The binder covered a largely helical surface of sirohydrochlorin chelatase from Saccharicrinis aurantiacus, where hydrophobic side chains lay among charged ones, bordered by loops and a strand. All structures and binding outcomes here were computed, with no affinity measurements behind them.

Target sequence: MQNTTLIILGHGSKSKNAIEDFNYIVKLVADKNEFKNVAGAHMEIAEPSLQDVVKDLYEKGERDFVIFPYFLYNGMHIRFDIPGILDKLKAEYEGISFDFTAPIGQDPIMADLIVNKVSTHIAAK

Starting antibody Fv: VH: QVQLQQSGPELEKPGASVKISCKASGYNSTLLGANWVKQSHGKSLEWIGLIDTWFGEPSYNQKFRGKATLTVDKSSSTAYMDLLSLTSEDSAVYFCARMTESKGGLDYWGSGTPVTVSS VL: DIELTQSPAIMSASPGEKVTMTCSASSSVSYVHWYQQKSGTSPKRWIYDTSKLASGVPGRFSGSGSGNSYSLTISSVEAEDDATYYCQQFQDEISTFGSGTKVEIK

Modelled complex:
């Protein structure tokens, strides 16, 4: 994965706390040093947008991107809207390539995370 | 420009099955959300279902459950529709059409695949 | 499923006339899309997201509406507008088409 440019894609929010929480996750993933580049982007509302991040990285020479949707469910945005945005970017930027992963909420690790969060909460009472 | 190329006309007997295809072509084009639409001669458009090309998850008009099966080959940007247990009522032109947004508009349409079921 | 009822089924118009056709939904929808189909051809996207004109569609066409009631208007019909127009909606992963309005230009 050292040749992979990863974009972690959030929905977007007006909440500063939500944006900070998202950026923290992006930083934690980047600190794993498993990828060439890791960037956070937003589908709407918050900056930077997916389009802004792709433009910036493309201008720096990146051509091949993996998009990870930071969404709980494989809903309408994941199935239709995000692929549609990527299709438009493919038409706009010569030589660009996208891969698009499944969202968070269908991974067995999520069950472990839930158990850990609940256990920690109960223990802290 | 995205073009949707459909497989050619089919002539089948009652009780047979047929598989028709729809392929996106053009520079950097993808099929995205493939929709299938039936039009019998001189009749209106009837939506059969759709399938997304990233995850291969179909949605069906309940009328066509058990009649139509939708699949996709992501690597070739090709969608397929199998029509099962054909009857004369299945004789129609079958269109594929591309959906790029959850709002549901169909931006490009194939030329249609005629299916004729002889008695 | 949400039913779309188009009215009228058939209409005639002379060049220069204003025509309006309707698409009524059995329950509220967020968007309606319109397609033009000429005999023997594939449908073409004509109006999308209720009111946006597809590329190459003449400015005499407009779309409007919300909720249960949508319309397509041609401000001044031309001979080339002779076609069948279908409305379509997509909600909860299910799409439906109206039965069509056939416009005949005299």
């Amino acid at each position: 994965m050292q040749n992979t440019t990863l974009i972690i894609l959030g929905h977007g929010s007006k909440s500063k706390n939500a944006i900070e929480d998202f950026n923290y996750i992006v930083k934690l993933v980047a600190d794993k040093n498993e990828f060439k580049n890791v960037a956070g982007a937003h589908m709407e509302i918050a900056e930077p947008s997916l389009q802004d991040v792709v433009k910036d990285l493309y201008e720096k020479g990146e051509r091949d991107f993996v998009i990870f949707p930071y969404f709980l469910y494989n809903g309408m945005h994941i199935r239709f809207d995000i692929p549609g945005i990527l299709d438009k970017l493919k038409a706009e930027y010569e030589g660009i390539s996208f891969d698009f992963t499944a969202p968070i909420g269908q991974d067995p690790i999520m069950a472990d995370l839930i158990v850990n969060k609940v256990s920690t909460h109960i223990a802290a009472k | 420009q995205v073009q949707l190329q459909q497989s050619g006309p089919e002539l089948e007997k009652p009780g047979a099955s047929v598989k028709i295809s729809c392929k996106a072509s053009g520079y950097n084009s993808t099929l995205l959300g493939a929709n299938w639409v039936k039009q019998s001669h001189g009749k209106s458009l009837e939506w059969i279902g759709l399938i997304d090309t990233w995850f291969g998850e179909p949605s069906y008009n309940q009328k066509f459950r058990g009649k139509a099966t939708l699949t996709v080959d992501k690597s070739s940007s090709t969608a397929y529709m199998d029509l099962l247990s054909l009857t004369s009522e299945d004789s129609a032109v079958y269109f594929c059409a591309r959906m790029t947004e959850s709002k549901g508009g169909l931006d490009y349409w194939g030329s249609g695949t005629p299916v004729t079921v002889s008695s | 499923d949400i039913e779309l009822t188009q009215s009228p089924a058939i209409m005639s118009a002379s060049p220069g006339e204003k025509v309006t056709m309707t698409c009524s939904a059995s329950s509220s929808v967020s968007y309606v899309h319109w397609y033009q189909q000429k005999s023997g051809t594939s449908p073409k996207r004509w109006i999308y997201d209720t009111s946006k004109l597809a590329s190459g569609v003449p400015g005499r066409f407009s779309g409007s509406g919300s909720g249960n009631s949508y319309s397509l208007t041609i401000s001044s019909v031309e001979a080339e507008d002779d076609a069948t127009y279908y409305c379509q909606q997509f909600q909860d992963e299910i799409s439906t088409f109206g039965s069509g309005t056939k416009v005949e230009i005299k």

Residues are numbered sequentially along each chain, not by an antibody scheme. Binder residues are marked VH or VL, and all others belong to the target. Each variant was compared with the template, the best design up to that point, beginning with the starting Fv.

Due to the mutations VH Phe55 to His and VH Ser102 to Tyr, the predicted interaction was undermined. VH Phe55 had rested against Asn74, Ile78, Phe100 and Ala102, while VH Ser102 had touched Met76 and hydrogen-bonded to Asp81. The variant could not be placed reliably, so either the more polar ring or the bulky tyrosine may have been responsible.

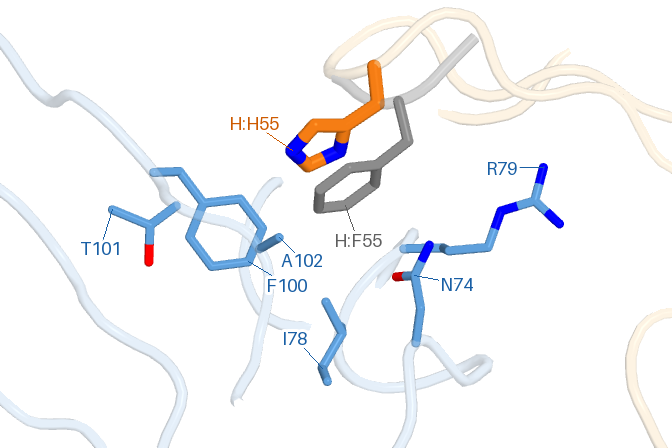
VH Phe55 to His near Asn74, Ile78 and Phe100, with the old side chain gray, the new one orange and target residues blue. Each close-up shows one of several predicted models, with close polar atoms joined by dashes; the text counts only contacts that most of the models share.

The variant carrying VH Asp52 to Tyr and VH Ser102 to Ile was impaired in predicted binding. Its position on the target was uncertain, but tyrosine could not reproduce the salt bridge from VH Asp52 to Arg79, and isoleucine had no hydroxyl to offer Asp81.

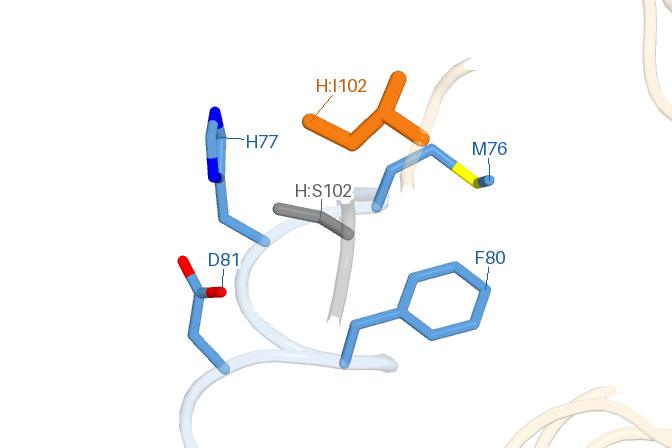
VH Ser102 to Ile beside Met76, Phe80 and Asp81.

With VH Gly33 to Asn and VH Trp54 to Asp, the binder was expected to be weaker than the template. VH Gly33 had grazed Phe80, and VH Trp54 had lain against Pro83, Asp99 and Phe100. No dependable complex emerged, although a small acid seemed a poor substitute for a broad ring on that mostly nonpolar surface.

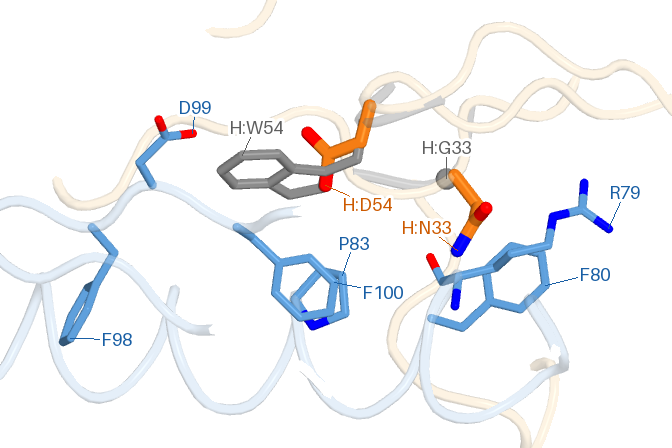
VH Trp54 to Asp and VH Gly33 to Asn, overlaid on the template's pose near Phe80, Pro83 and Phe100.

Following VH Tyr27 to Arg and VH Thr100 to Pro, the modelled interaction was reinforced, and this variant became the template. Neither residue at VH 27 made steady contact, and VH 100 remained at the fringe of Phe80 and Gly84. Elsewhere, VH Trp54 left Pro83 and hydrogen-bonded to the Phe100 backbone, while VH Glu101 came close to the like-charged Asp81. Proline may have stiffened the CDR-H3 loop, but the contacts gave no clear explanation.

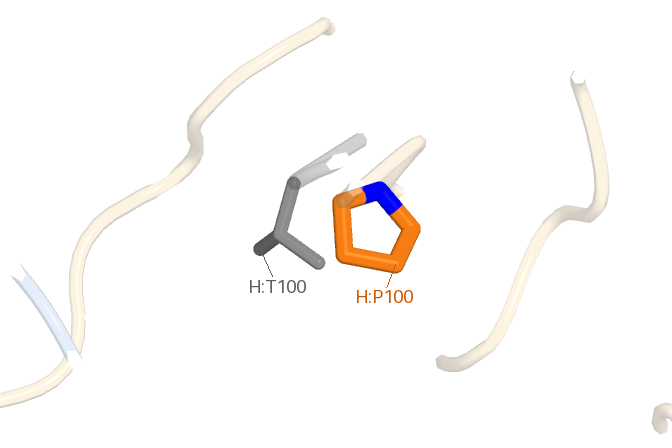
VH Thr100 to Pro, with no target residue close enough to be drawn.

The combination of VH Asn28 to Asp and VH Pro100 to Thr impaired predicted binding. VH Asn28 had contacted Lys90 and Ala91, so an acid might have paired with the lysine, but the variant had no trustworthy pose. Its effect could not be separated from that of removing the proline.

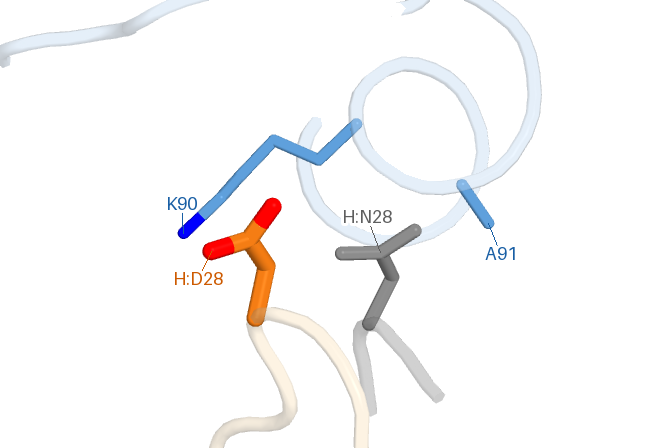
VH Asn28 to Asp beside Lys90 and Ala91.

A binder with VH Asn28 to Gly, VH Phe55 to Ile and VH Glu57 to Tyr was predicted to be stronger, and all three mutations were carried forward. The glycine only brushed Asp87 and Lys90, and the isoleucine kept Asn74 while giving up Ile78, Arg79 and Phe100. VH Tyr57 lost the glutamate's hydrogen bond to Asn74 and salt bridge to Arg79, but lay against that arginine and retained a backbone hydrogen bond with it. VH Trp54 lost its bond to Phe100. An aromatic ring against arginine, or the accompanying separation of VH Glu101 from Asp81, may have outweighed these losses.

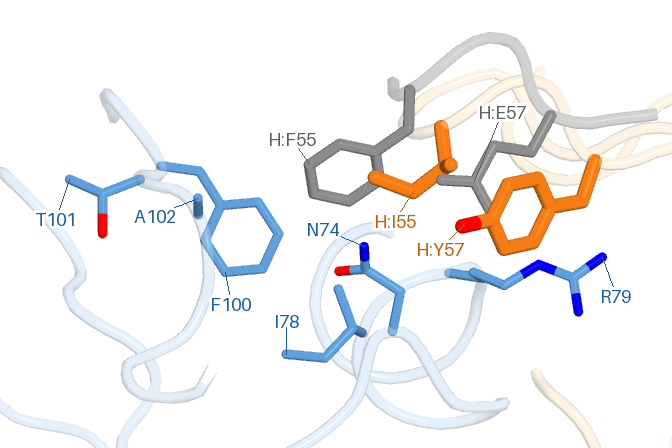
VH Phe55 to Ile and VH Glu57 to Tyr near Asn74, Ile78, Arg79 and Phe100.

Due to VH Leu50 to Phe and VH Tyr57 to Phe, the computed interaction was severely undermined. The original residues had contacted Phe80 and Arg79, respectively. With no reliable model of the complex, crowding at Phe80 and loss of the tyrosine hydroxyl both remained possible causes.

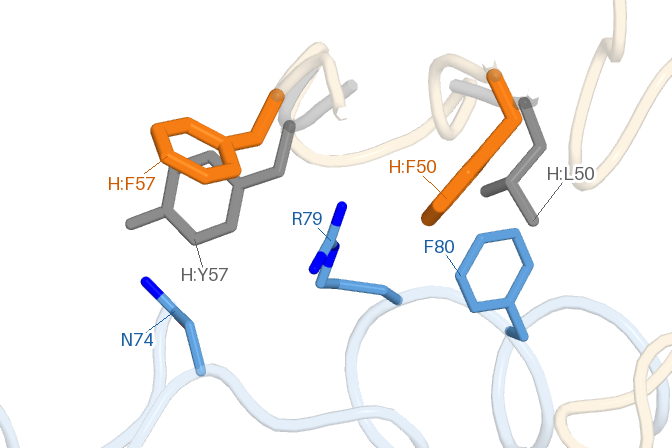
VH Tyr57 to Phe and VH Leu50 to Phe beside Asn74, Arg79 and Phe80.

The variant with VH Thr30 to Ser and VH Leu50 to Met was impaired in predicted binding. Serine preserved the hydrogen bond to Asp87 and added a backbone one, and methionine still met Phe80. These contacts did not explain the decline, though a flexible methionine may have cost more to hold in place than leucine.

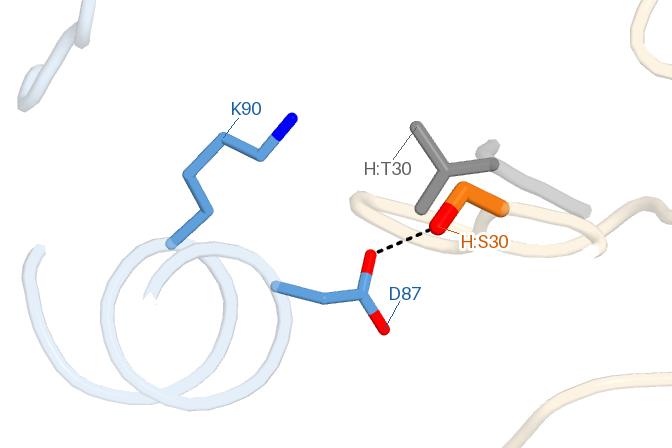
VH Thr30 to Ser beside Asp87 and Lys90.

With VH Leu32 to Val and VH Asp52 to Glu, the binder was modelled as weaker than the template. Valine kept Pro83 and Gly84 but exchanged Asp87 for Phe80, and glutamate preserved the salt bridge to Arg79. VH Thr30 and VH Trp54 gained contacts, whereas VH Tyr57 lost its backbone hydrogen bond with Arg79. Changes in side-chain length may have disturbed the fit even with the chemistry conserved.

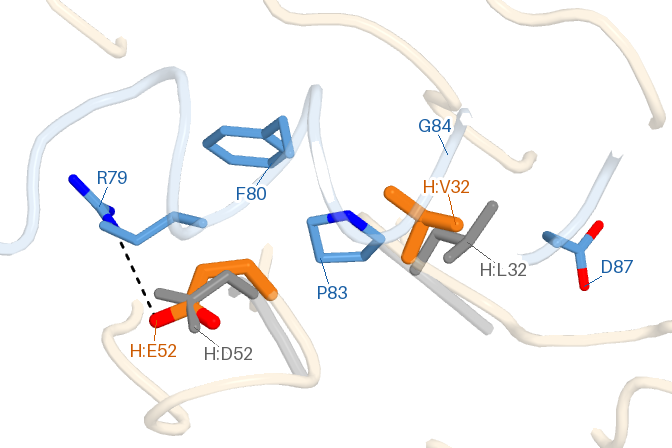
VH Leu32 to Val and VH Asp52 to Glu near Arg79, Phe80, Pro83 and Asp87.

Following VH Gly33 to Ser, VH Asp52 to Tyr and VH Tyr57 to Phe, the predicted interaction was greatly undermined. The serine, like glycine, scarcely reached Phe80. VH Tyr52 touched Arg79 and Phe80 but offered no salt bridge, and VH Phe57 lost its hydrogen bond and most of its contact with Arg79. VH Leu50 also left Phe80. New packing elsewhere apparently could not compensate for the looser hold on these neighboring residues.

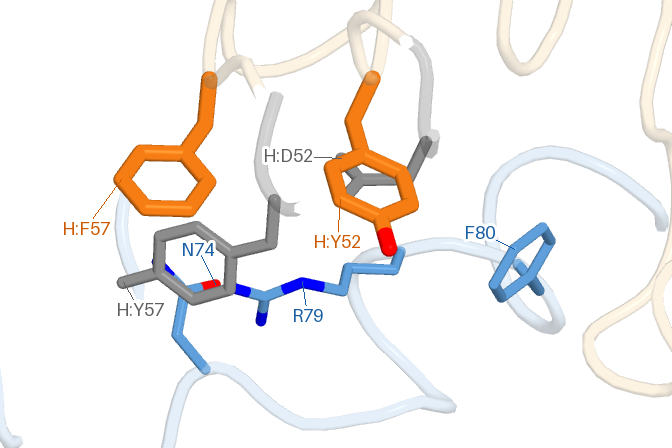
VH Asp52 to Tyr and VH Tyr57 to Phe beside Asn74, Arg79 and Phe80.

The pairing of VH Leu32 to Ile and VH Glu101 to Ser greatly improved predicted binding and gave a new template. Isoleucine kept Pro83 and Asp87 and traded Gly84 for Phe80. Serine hydrogen-bonded to Asp81, which the glutamate had only skirted, and VH Trp54 gained a hydrogen bond to Asn74 and packing against Arg79. Replacing an acid near Asp81 with a neutral donor plausibly helped, although neither mutation was tested alone.

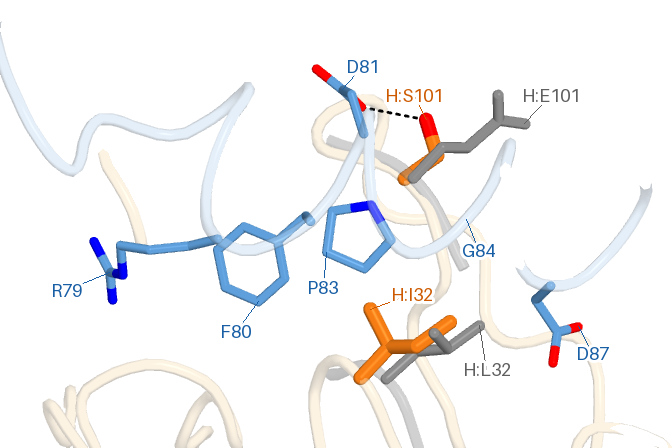
VH Leu32 to Ile and VH Glu101 to Ser near Phe80, Asp81, Pro83 and Asp87.

A binder with VH Gly28 to Glu and VH Ser102 to Leu was expected to be far weaker than this template. The glutamate found no stable partner. Leucine contacted Met76, Phe80 and Asp81 and kept the backbone hydrogen bond, but the serine's side-chain bond to Asp81 was gone, as were the bonds from VH Ser101 to Asp81 and VH Trp54 to Asn74. Extra nonpolar contact seemed a poor exchange for hydrogen bonds around a carboxylate.

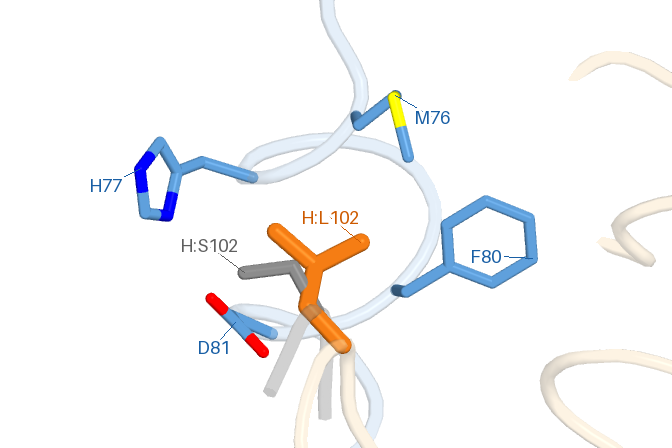
VH Ser102 to Leu beside Met76, Phe80 and Asp81.

Due to VH Ser101 to Leu and VH Ser102 to Ala, the modelled interaction was sharply undermined. No credible pose was obtained, but the mutations removed both hydroxyls that had bonded to Asp81, again suggesting that this acid favored polar partners.

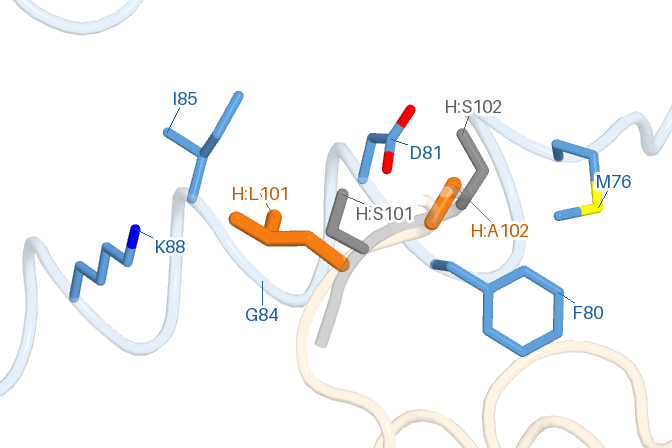
VH Ser102 to Ala and VH Ser101 to Leu near Met76, Phe80, Asp81 and Lys88.

The variant with VH Arg27 to Phe, VH Thr30 to Val and VH Pro100 to Ala was essentially unchanged in predicted binding, and the template was retained. All three positions had been peripheral. VH Val30 now leaned on Asp87 as VH Ile32 left it, and VH Trp54 gained packing against Asn74. VH Ser101 lost its bond to Asp81, so neither that bond nor the proline appeared indispensable.

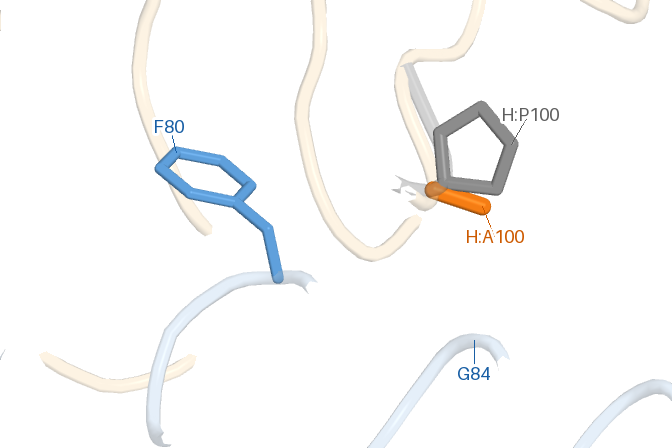
VH Pro100 to Ala beside Phe80 and Gly84.

With VH Gly28 to Lys and VH Arg98 to Thr, the binder was predicted to be much weaker. Threonine lost the arginine's salt bridge to Asp87 and made no lasting contact. The lysine reached Asp87 without forming a salt bridge, suggesting that a nearby positive charge could not replace a well-placed one.

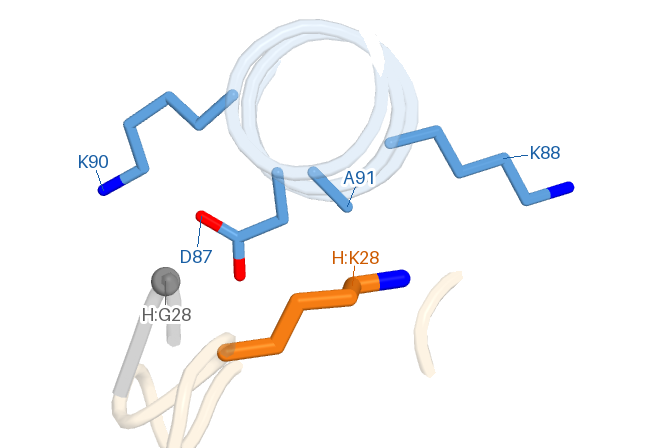
VH Gly28 to Lys near Asp87, Lys88 and Lys90.

Following VH Gly33 to Asp, VH Leu50 to Gln and VH Arg98 to Tyr, the computed interaction was severely undermined. The binding geometry was unresolved, but the mutations put polar groups at positions that had faced Phe80 and removed the charged partner of Asp87.

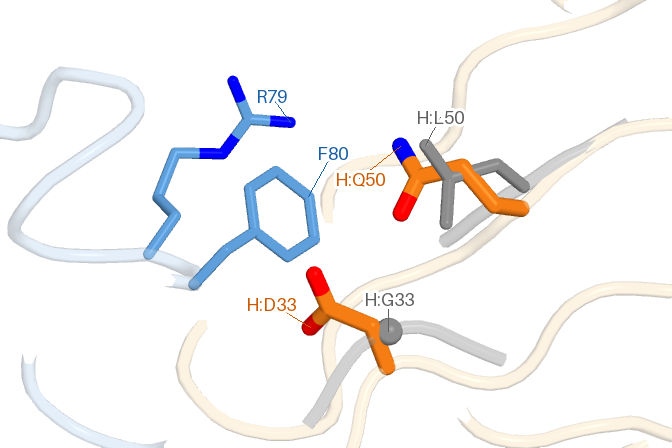
VH Gly33 to Asp and VH Leu50 to Gln, overlaid on the template's pose beside Arg79 and Phe80.

The best design was therefore the template carrying VH Arg27, Gly28, Ile32, Ile55, Tyr57, Pro100 and Ser101, with VL unchanged. Its interface was modelled with confidence, and it was predicted to bind far better than the starting Fv.

Final sequence: VH: QVQLQQSGPELEKPGASVKISCKASGRGSTLIGANWVKQSHGKSLEWIGLIDTWIGYPSYNQKFRGKATLTVDKSSSTAYMDLLSLTSEDSAVYFCARMPSSKGGLDYWGSGTPVTVSS VL: DIELTQSPAIMSASPGEKVTMTCSASSSVSYVHWYQQKSGTSPKRWIYDTSKLASGVPGRFSGSGSGNSYSLTISSVEAEDDATYYCQQFQDEISTFGSGTKVEIK

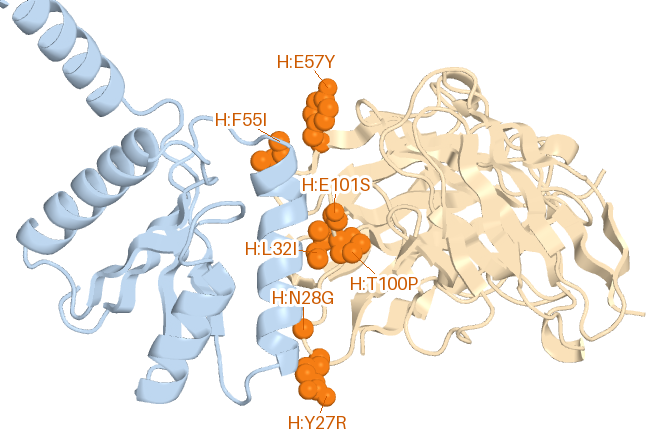
The final complex, with the target pale blue, the binder pale orange and side chains that differ from the start shown as orange spheres.

The predictions favored a hydrophobic center with matched polar partners around it. Phe80 was covered by VH Ile32, Leu50 and Met99, and Met76 by VH Ser102 and VL Phe90 and Glu93. The broad ring of VH Trp54 spanned Ile78, Arg79 and Phe100 through Ala102, and hydrogen-bonded to Asn74. Arg79 was best served by acids at VH 52 and VL 93 with tyrosine alongside at VH 57, Asp87 by arginine at VH 98, and Asp81 by small hydroxyl side chains at VH 102 and, less critically, VH 101. The peripheral VH positions 27, 30 and 100 appeared more tolerant.

Although mutations were always tested in combination, the predictions argued against removing the salt bridges to Arg79 and Asp87, placing an acid near Asp81, giving up the hydroxyl at VH 102 or VH 57, and replacing VH Gly33 or Leu50 beside Phe80.